Refining a minibinder against HsaB, variant by variant

A tyrosine on a helix of the target offers a binder a broad aromatic ring to lean against, in a site otherwise rich in charged side chains. The target is an archaeal HsaB, the reductase subunit of a flavin-dependent monooxygenase, and the binder is a three-helix protein of 68 residues. All structures and shifts in binding described here are computed, and none has been checked by measurement.

Target sequence: MDCLRDFMRRTPQCVTVVATYVDGVPHGMTVSSFTSVSLEPPLVVVALQRDTRTCQAILQSGRFSVNLLGEGQEAVSDIFAYAEHSRRFSQVGYTVKDGVYPVLDGVVAALFCRTVDIYGVGDHKLIVGEVAGCEIYSDELPLIYLQRRYYGVGAPKS

Starting binder: GLTDEELVELADEHFSAAMKLVEESNGLSSKQRRAFNSHMRQVKEIGNELEEQDIVEAPDELMAYYRN

Predicted structure:
């Protein structure tokens, strides 16, 4: 297990906030386990720890947004990782698209997903979402998590 | 140098200070955001130091809360 941990620390990770809206209450958490797995149909996967309020809220709603954080949004990432759930959305402006998808202010882009499959994997749920919509808000570079620190994207190498 | 216990306590102090900023505001000002980021950077740096001193558990506790 120590080698896997060391491997993952050397792996640059995207920084997203996965969110949902249930009974008038937004829920969200920072997630780095996000990837696209199909374009036709358009499917993505997120892995969330099963005991979190956000995971439980998504299981209930069947809907979630994926908010891609940009450079300069380190505080947003840490708030949605560490702050008490009831304080997270008081710190970051947001809108609710279609009554079900929280979209955080200032993000690079957002996906609007419908849950289509759920798998229990260890202490996580692997949630497969079909992309019902996608919006790109800026050309700013994304926030990167690497070696337990936040980075921006450096100059292209070629 | 600080002992392992002292390092954990220092990280807890920084974490608490960062969360207090969140509790006391309805949206962080630019100054508060810089303070919050500074505290959270200290939390992460202390976690790295504990790991480099061959201290088995602290880095995962401080680093991997919400990675997956």
């Amino acid at each position: 297990m120590d080698c896997l941990r060391d491997f993952m620390r050397r792996t640059p990770q995207c920084v997203t906030v996965v969110a949902t809206y249930v009974d008038g209450v937004p829920h969200g958490m920072t997630v780095s386990s996000f990837t696209s797995v199909s374009l036709e149909p358009p499917l993505v996967v997120v892995a969330l720890q099963r005991d979190t309020r956000t995971c439980q809220a998504i299981l209930q709603s069947g809907r979630f947004s994926v908010n891609l954080l940009g450079e300069g949004q380190e505080a947003v990432s840490d708030i949605f990782a560490y702050a008490e759930h009831s304080r997270r959305f008081s710190q970051v402006g947001y809108t609710v698209k279609d009554g079900v998808y929280p979209v955080l202010d200032g993000v690079v882009a957002a996906l609007f997903c419908r849950t289509v499959d759920i798998y229990g994997v260890g202490d996580h749920k692997l949630i497969v979402g079909e992309v019902a919509g996608c919006e790109i808000y800026s050309d700013e570079l994304p926030l990167i998590y690497l070696q337990r620190r936040y980075y921006g994207v450096g100059a292209p190498k070629s | 140098g600080l002992t392992d216990e002292e390092l954990v306590e220092l990280a807890d102090e920084h974490f608490s200070a960062a969360m207090k900023l969140v509790e006391e505001s309805n949206g962080l000002s630019s100054k508060q955001r810089r303070a919050f980021n500074s505290h959270m950077r200290q939390v992460k740096e202390i976690g790295n130091e504990l790991e480099e001193q061959d201290i088995v558990e602290a880095p995962d506790e401080l680093m991997a809360y919400y990675r997956n």

That tyrosine is target Y82, and at the start it is covered by binder F15, M19 and M40. Binder F36 rests against target A75, D78 and I79, while binder K44 forms a salt bridge with target D78. The end of the binder's first helix and the following loop hydrogen-bond to target R87 and Q91. Each variant is made from the best design so far, called the template, and compared with it. Changes are always to the binder.

1. The pair R33->E and P59->G appears, in the prediction, highly detrimental to binding. In the template, R33 on helix 2 lies against target A75, and P59 on helix 3 has no lasting contact. The variant cannot be placed reliably on the target, so there are no new contacts to read, and neither change can be singled out. The template stays.

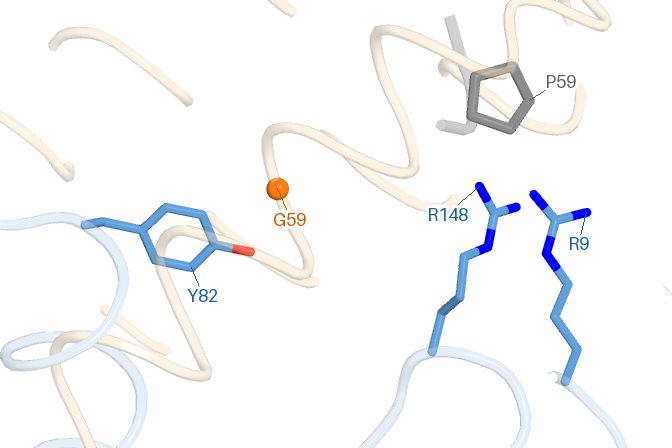
P59->G is overlaid on the earlier pose near target R9, Y82 and R148, with the old side chain gray, the new one orange and target residues blue. Each close-up shows one of several predicted models, with close polar atoms joined by dashes; a bond that most other predictions lack is treated as absent in the text.

2. So here's the deal with the D60->E variant: it is predicted to bind far worse. D60, on helix 3, holds no steady contact in the template, yet lengthening it by one methylene leaves the binder without a dependable pose. The contacts do not explain this, and the change is dropped.

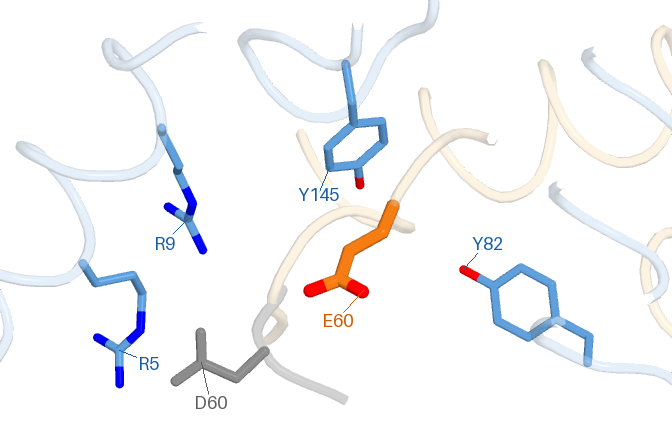
D60->E is overlaid on the earlier pose, with target R5, R9, Y82 and Y145.

3. Were the binder to take on D54->H, I55->G and E57->K, the expected result would be an improvement in binding. These positions span the turn from helix 2 into helix 3, and none engages the target steadily beforehand. Afterward K57 lies against target R5, despite their like charges, and the binder shifts. Binder Y65 meets target R5, binder R67 meets target T30, and the backbone of binder A64 hydrogen-bonds to target Y145. Binder R41 also moves away from the like charge of target R149. Glycine may let the turn settle differently, though its effect is not isolated. All three changes enter the template.

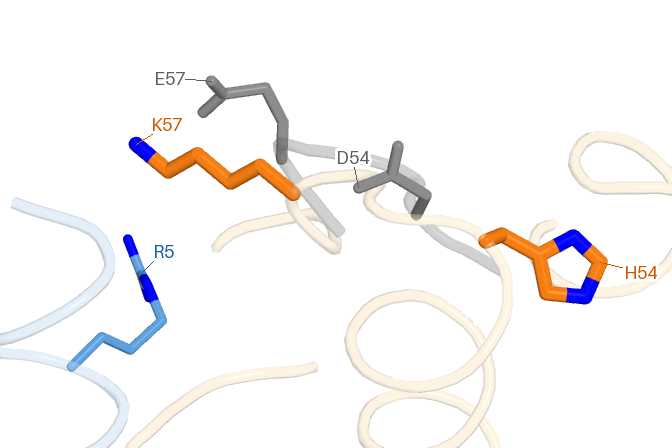
E57->K and D54->H are shown with target R5.

4. What V8->I does to predicted binding is leave it about as is. Neither side chain at this helix 1 position makes a lasting contact, so the extra carbon probably has nothing to contribute. The template keeps V8.

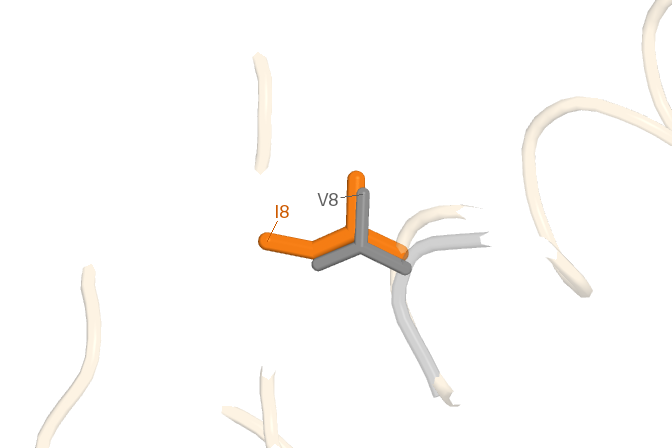
V8->I is shown with no target residue near enough to draw.

5. The computed outcome of S25->D, N37->Y and R67->Q is a large loss of binding. In the template, loop residue S25 hydrogen-bonds to target R87 and Q91, and N37 on helix 2 to the backbone of target A75. R67, in the binder's tail, forms a salt bridge with target D78 and hydrogen bonds with target S32, Y82 and Y150. The variant has no trustworthy placement. Disturbing several polar anchors at once is a plausible cause, and the changes are discarded.

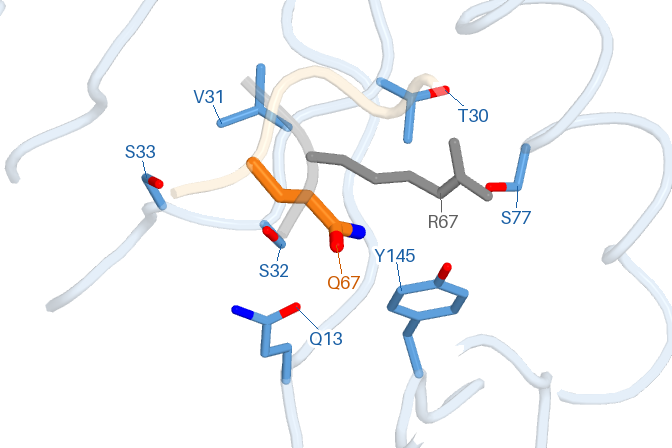
R67->Q is shown among target residues including T30, V31, S32 and Y145.

6. With M19->I, the modelled binder appears to hold the target far less tightly. M19 reaches from helix 1 to target Y82 and A83, whereas with isoleucine no reliable complex emerges. A side chain that branches near the backbone probably cannot copy the reach and flexibility of methionine, although both are hydrophobic. M19 stays.

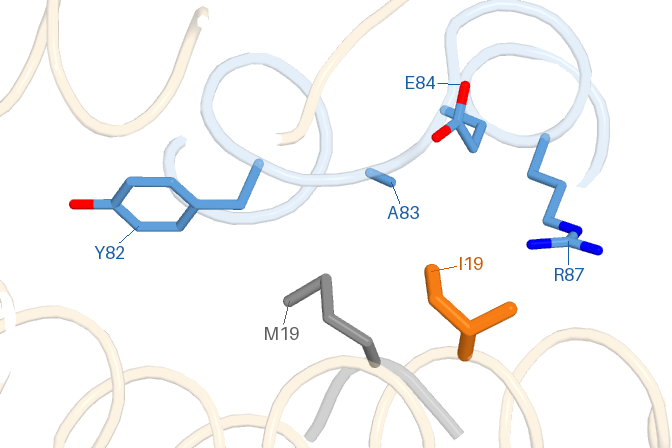
M19->I is shown with target Y82, A83, E84 and R87.

7. The pair R33->E and Y65->H appears beneficial to predicted binding. E33 rests on target A75 just as the arginine does. On helix 3, Y65 lies against target R5, R9 and R148, while H65 has no steady partner. Contacts from binder V22, A64 and R67 to target I79, Y145 and T30, respectively, also disappear. These losses do not explain a gain, though a more negative binder might suit this arginine-rich site. Both changes join the template.

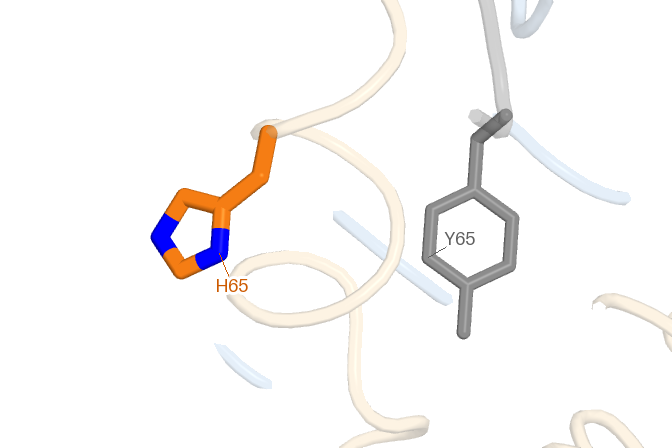
Y65->H is shown with the old binder overlaid on the new pose and no target residue in range.

8. Here's the deal with the E33->Y and R67->M variant: it is expected to bind worse. Position 33 still sits on target A75. R67 only grazes target Q49, A81 and Y82 in this template, and methionine goes instead to target M8. Binder N37 and K44 pick up contacts with target A75 and Y150, respectively, but binder S25 loses its side-chain hydrogen bond to target Q91. The new packing apparently fails to repay what is given up, and the template is unchanged.

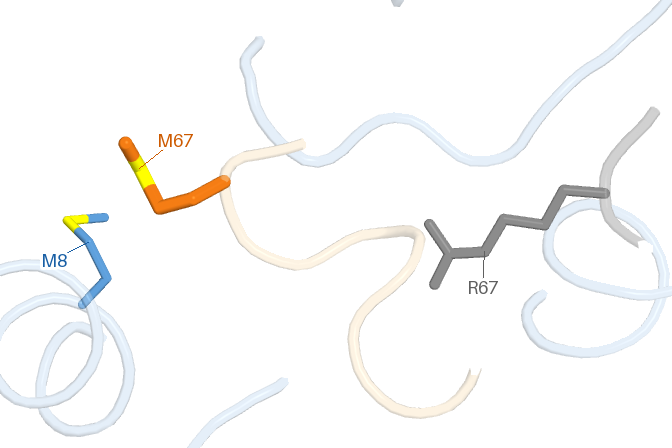
R67->M is shown with target M8, the old binder overlaid on the new pose.

9. Were the binder to adopt E33->R, G47->A and E52->A, all on helix 2, the predicted result would be a loss of binding. Position 33 stays against target A75, and position 47 still just brushes target R148. Alanine cannot keep the salt bridge from E52 to target R9, and binder N48 loses its hydrogen bond to the same arginine. Removing negative charge opposite a basic surface may be the cost. None of the changes is kept.

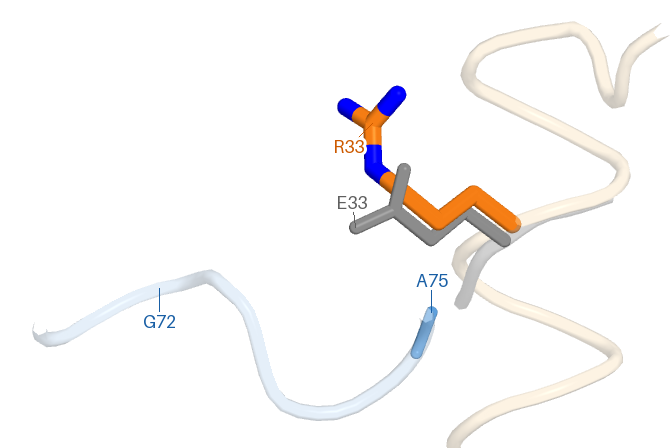
E33->R is shown beside target G72 and A75.

10. What F36->W, E51->D and R67->H do to modelled binding is weaken it greatly. On helix 2, W36 still covers target A75, D78 and I79, and D51 still pairs with target R9 and R148. H67 trades the arginine's glancing contacts for a backbone hydrogen bond to target S33. However, binder M19 leaves target A83, and binder N48 loses its bond to target R9. A bulkier ring or a shorter acid could strain the fit, but the contacts hardly account for so large a drop. The template stands.

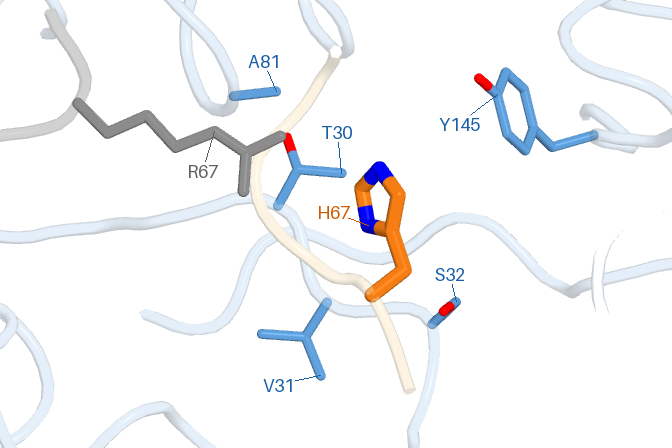
R67->H is shown with target T30, V31, S32, A81 and Y145, the old binder overlaid on the new pose.

11. The predicted outcome of N26->L, E52->Q and K57->E is essentially no change in binding. In the first loop, leucine gives up the hydrogen bond from N26 to target R87. Q52 loses the salt bridge to target R9, and E57 remains against target R5 but nears the like charge of target D2. As the binder shifts, its N48 loses hydrogen bonds, its E45 pairs with target R149, and its V56 backbone bonds to target R9. Gains and losses seem to cancel, and the template stays.

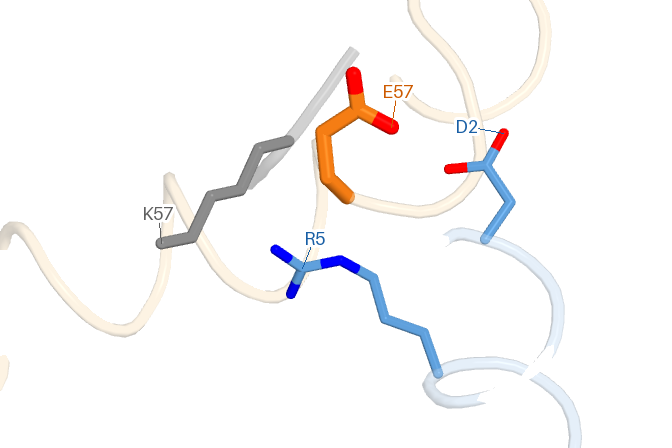
K57->E is shown with target D2 and R5.

12. With L28->M, the binder is computed to hold the target about as tightly. Both side chains only skim target I79 and Q91 from the first loop, which may be why the swap matters little. The hydrogen bond from binder N48 to target R9 is lost here too, so its absence alone is unlikely to explain variants 9 and 10. L28 is retained.

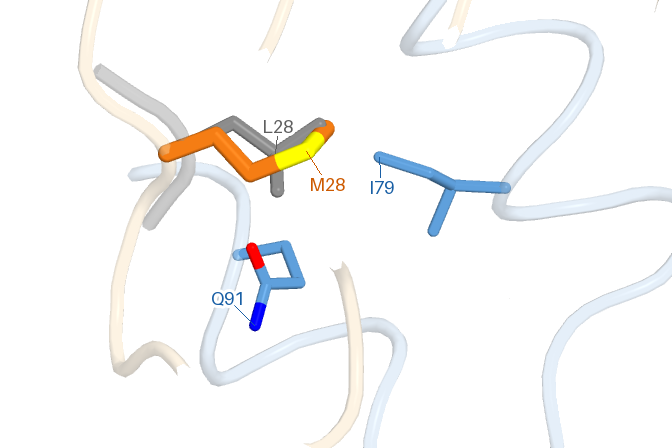
L28->M is shown near target I79 and Q91.

13. N26->D appears inconsequential for predicted binding. This loop residue's hydrogen bond to target R87 becomes a salt bridge, and binder E45 pairs with target R149, while binder S25 loses its side-chain bond to target Q91. Surface salt bridges often gain little over contact with water, which may apply here. The change is not carried forward.

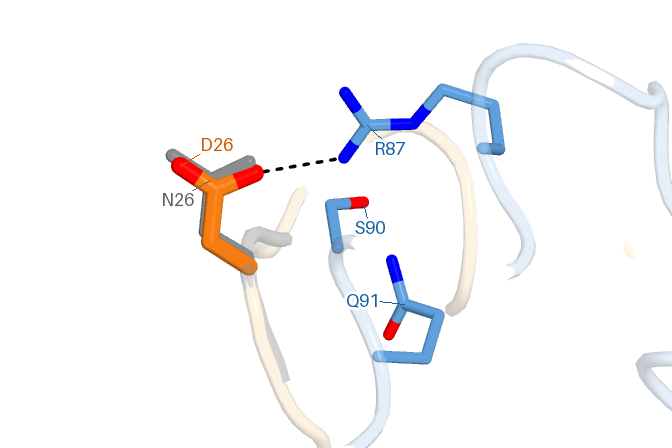
N26->D is shown with target R87, S90 and Q91.

14. So here's the deal with the P59->G variant: it is predicted to bind far better. Proline has no steady contact and glycine merely grazes target R148, but the binder resettles. Binder E45 gains a salt bridge to target R149, binder E51 moves against target R9, and binder V56 meets target R5. The charges of binder K57 and target R5 separate, while binder E52 loses its salt bridge to target R9. Removing a rigid ring may free helix 3 to fit the surface. Context evidently matters, because E33 and G59 together fare badly in variant 1, which lacks the changes at 54, 55, 57 and 65. This variant becomes the template.

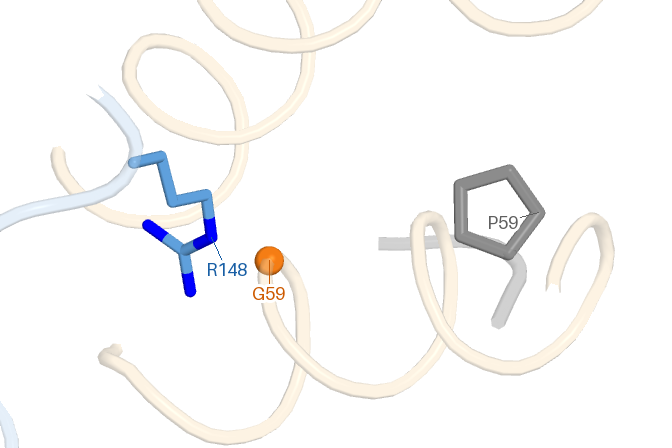
P59->G is shown with target R148, the old binder overlaid on the new pose.

15. Were the binder to take on K57->E, computed binding would stay much the same. Either side chain lies along target R5, and glutamate also approaches the acidic target D2. The contact probably depends more on the side chain's carbon stem than on its charge. The template keeps K57.

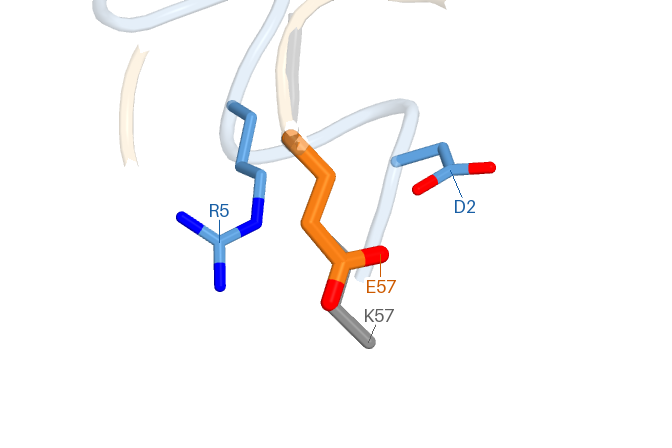
K57->E is shown beside target D2 and R5.

16. What K44->R and G47->A do to expected binding is leave it roughly as is. On helix 2, R44 preserves the salt bridge to target D78 and the contact with target R148, exchanging target Y145 for Y150. A47 sits more fully against target R148 than glycine does, with no evident benefit. Position 44 seems to accept either positive side chain, and the template is left alone.

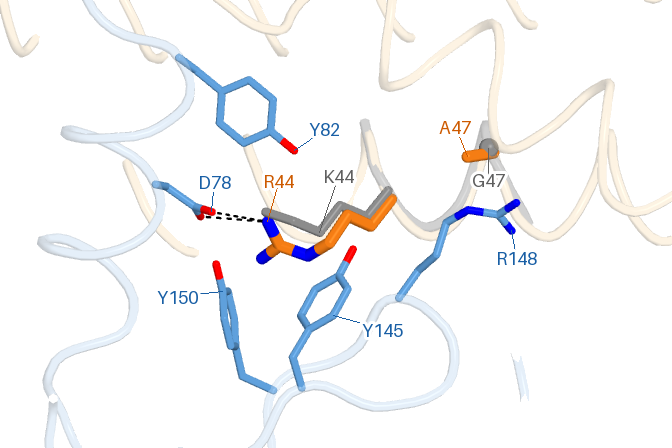
K44->R and G47->A are shown with target D78, Y82, Y145, R148 and Y150.

17. The modelled outcome of F36->I, G47->Y and R67->V is a severe loss of binding. In the template, F36 covers target A75, D78 and I79, and G47 passes close to target R148. R67 now lies on target A81 and Y82 and hydrogen-bonds to the backbone of target T30 and A81. The variant finds no convincing position. Lost aromatic surface, crowding at 47 and lost hydrogen bonds could each contribute. All three changes are set aside.

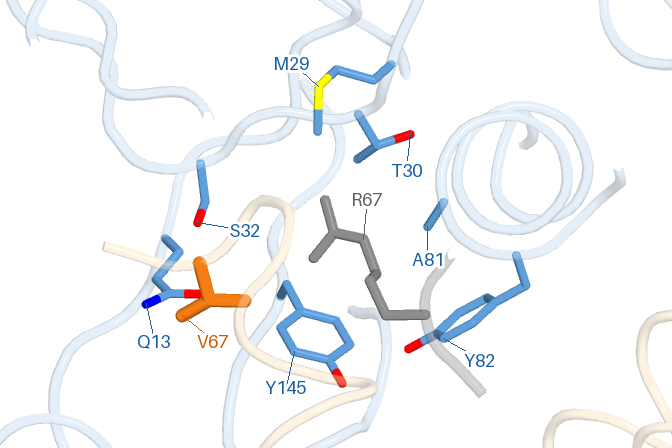
R67->V is overlaid on the earlier pose among target residues including T30, A81, Y82 and Y145.

18. With M40->Q, E51->N and R67->L, the binder is predicted to hold the target much less tightly. Glutamine puts a polar amide where M40, on helix 2, presses against target D78 and Y82. Asparagine lacks the charge that pairs E51 with target R9 and R148, and leucine cannot donate the side-chain hydrogen bonds of R67. The variant's pose is too uncertain to tell these possible causes apart, and the template stays.

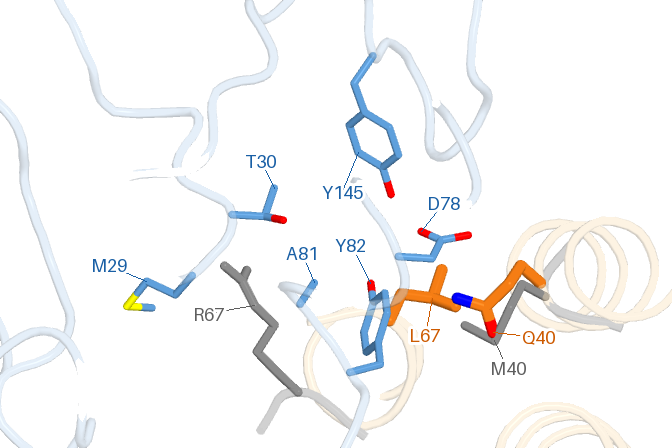
R67->L and M40->Q are overlaid on the earlier pose near target T30, D78, A81 and Y82.

19. The pair H54->D and G59->A appears inconsequential for computed binding. Position 54 has no steady contact either way, and A59 brushes target R148 as glycine does. Binder D60 settles against target R5, but binder E51 nears the like charge of target D6, and binder V56 loses contacts with target D6 and R148. Tolerance of alanine suggests that variant 14 owes more to losing proline than to gaining glycine. Neither change is adopted.

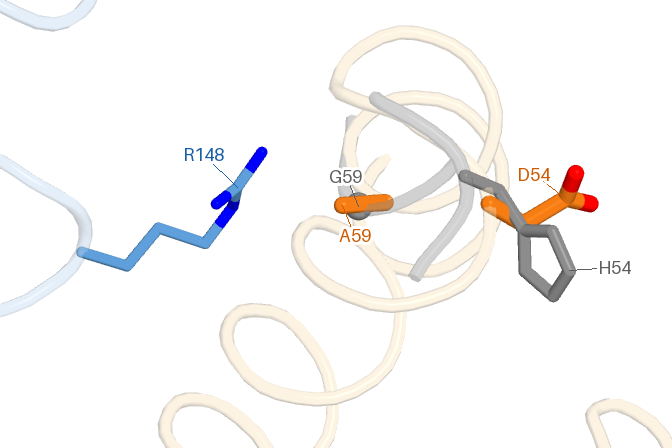
G59->A and H54->D are shown with target R148.

The best design is variant 14, which carries R33->E, D54->H, I55->G, E57->K, P59->G and Y65->H. It is predicted to bind far better than the starting binder, and its interface is modelled with confidence.

Final binder: GLTDEELVELADEHFSAAMKLVEESNGLSSKQERAFNSHMRQVKEIGNELEEQHGVKAGDELMAHYRN

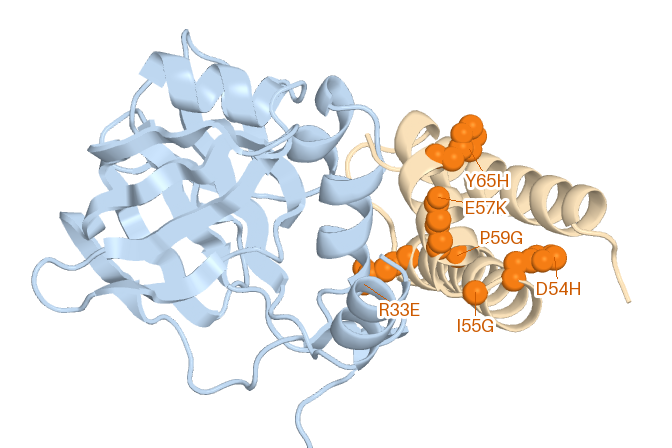
The whole final complex is shown with the target pale blue, the binder pale orange and side chains that differ from the start as orange spheres.

For this target, the predictions favor hydrophobic cover over the helix bearing target Y82, supplied by binder F15, M19, F36 and M40 and extended by binder M63 and Y66. The case for flexible methionine over branched isoleucine at 19 rests on a single change, whereas replacements at 36 and 40 lose in combination with others. Alongside this patch, binder residues 22, 23, 25 and 27 offer backbone hydrogen bonds to target R87, S90 and Q91.

Around that core, the predictions favor complementary polar groups. These are lysine or arginine at binder 44 for target D78, acids at binder 45, 51 and 60 for target R149, R9, R148 and R5, and an amide at binder 48 among the same arginines. Arginine looks preferable at binder 67, since every variant replacing it loses, although none does so alone. Once the neighboring turn and position 65 have been changed, glycine or alanine is favored over proline at 59.

The swaps tried at binder 8, 26 and 28, and charge reversal at 57 in the later templates, make little predicted difference. The predictions argue against reshaping the hydrophobic patch, removing several polar anchors together, or assuming that a conservative change such as M19->I or D60->E is safe.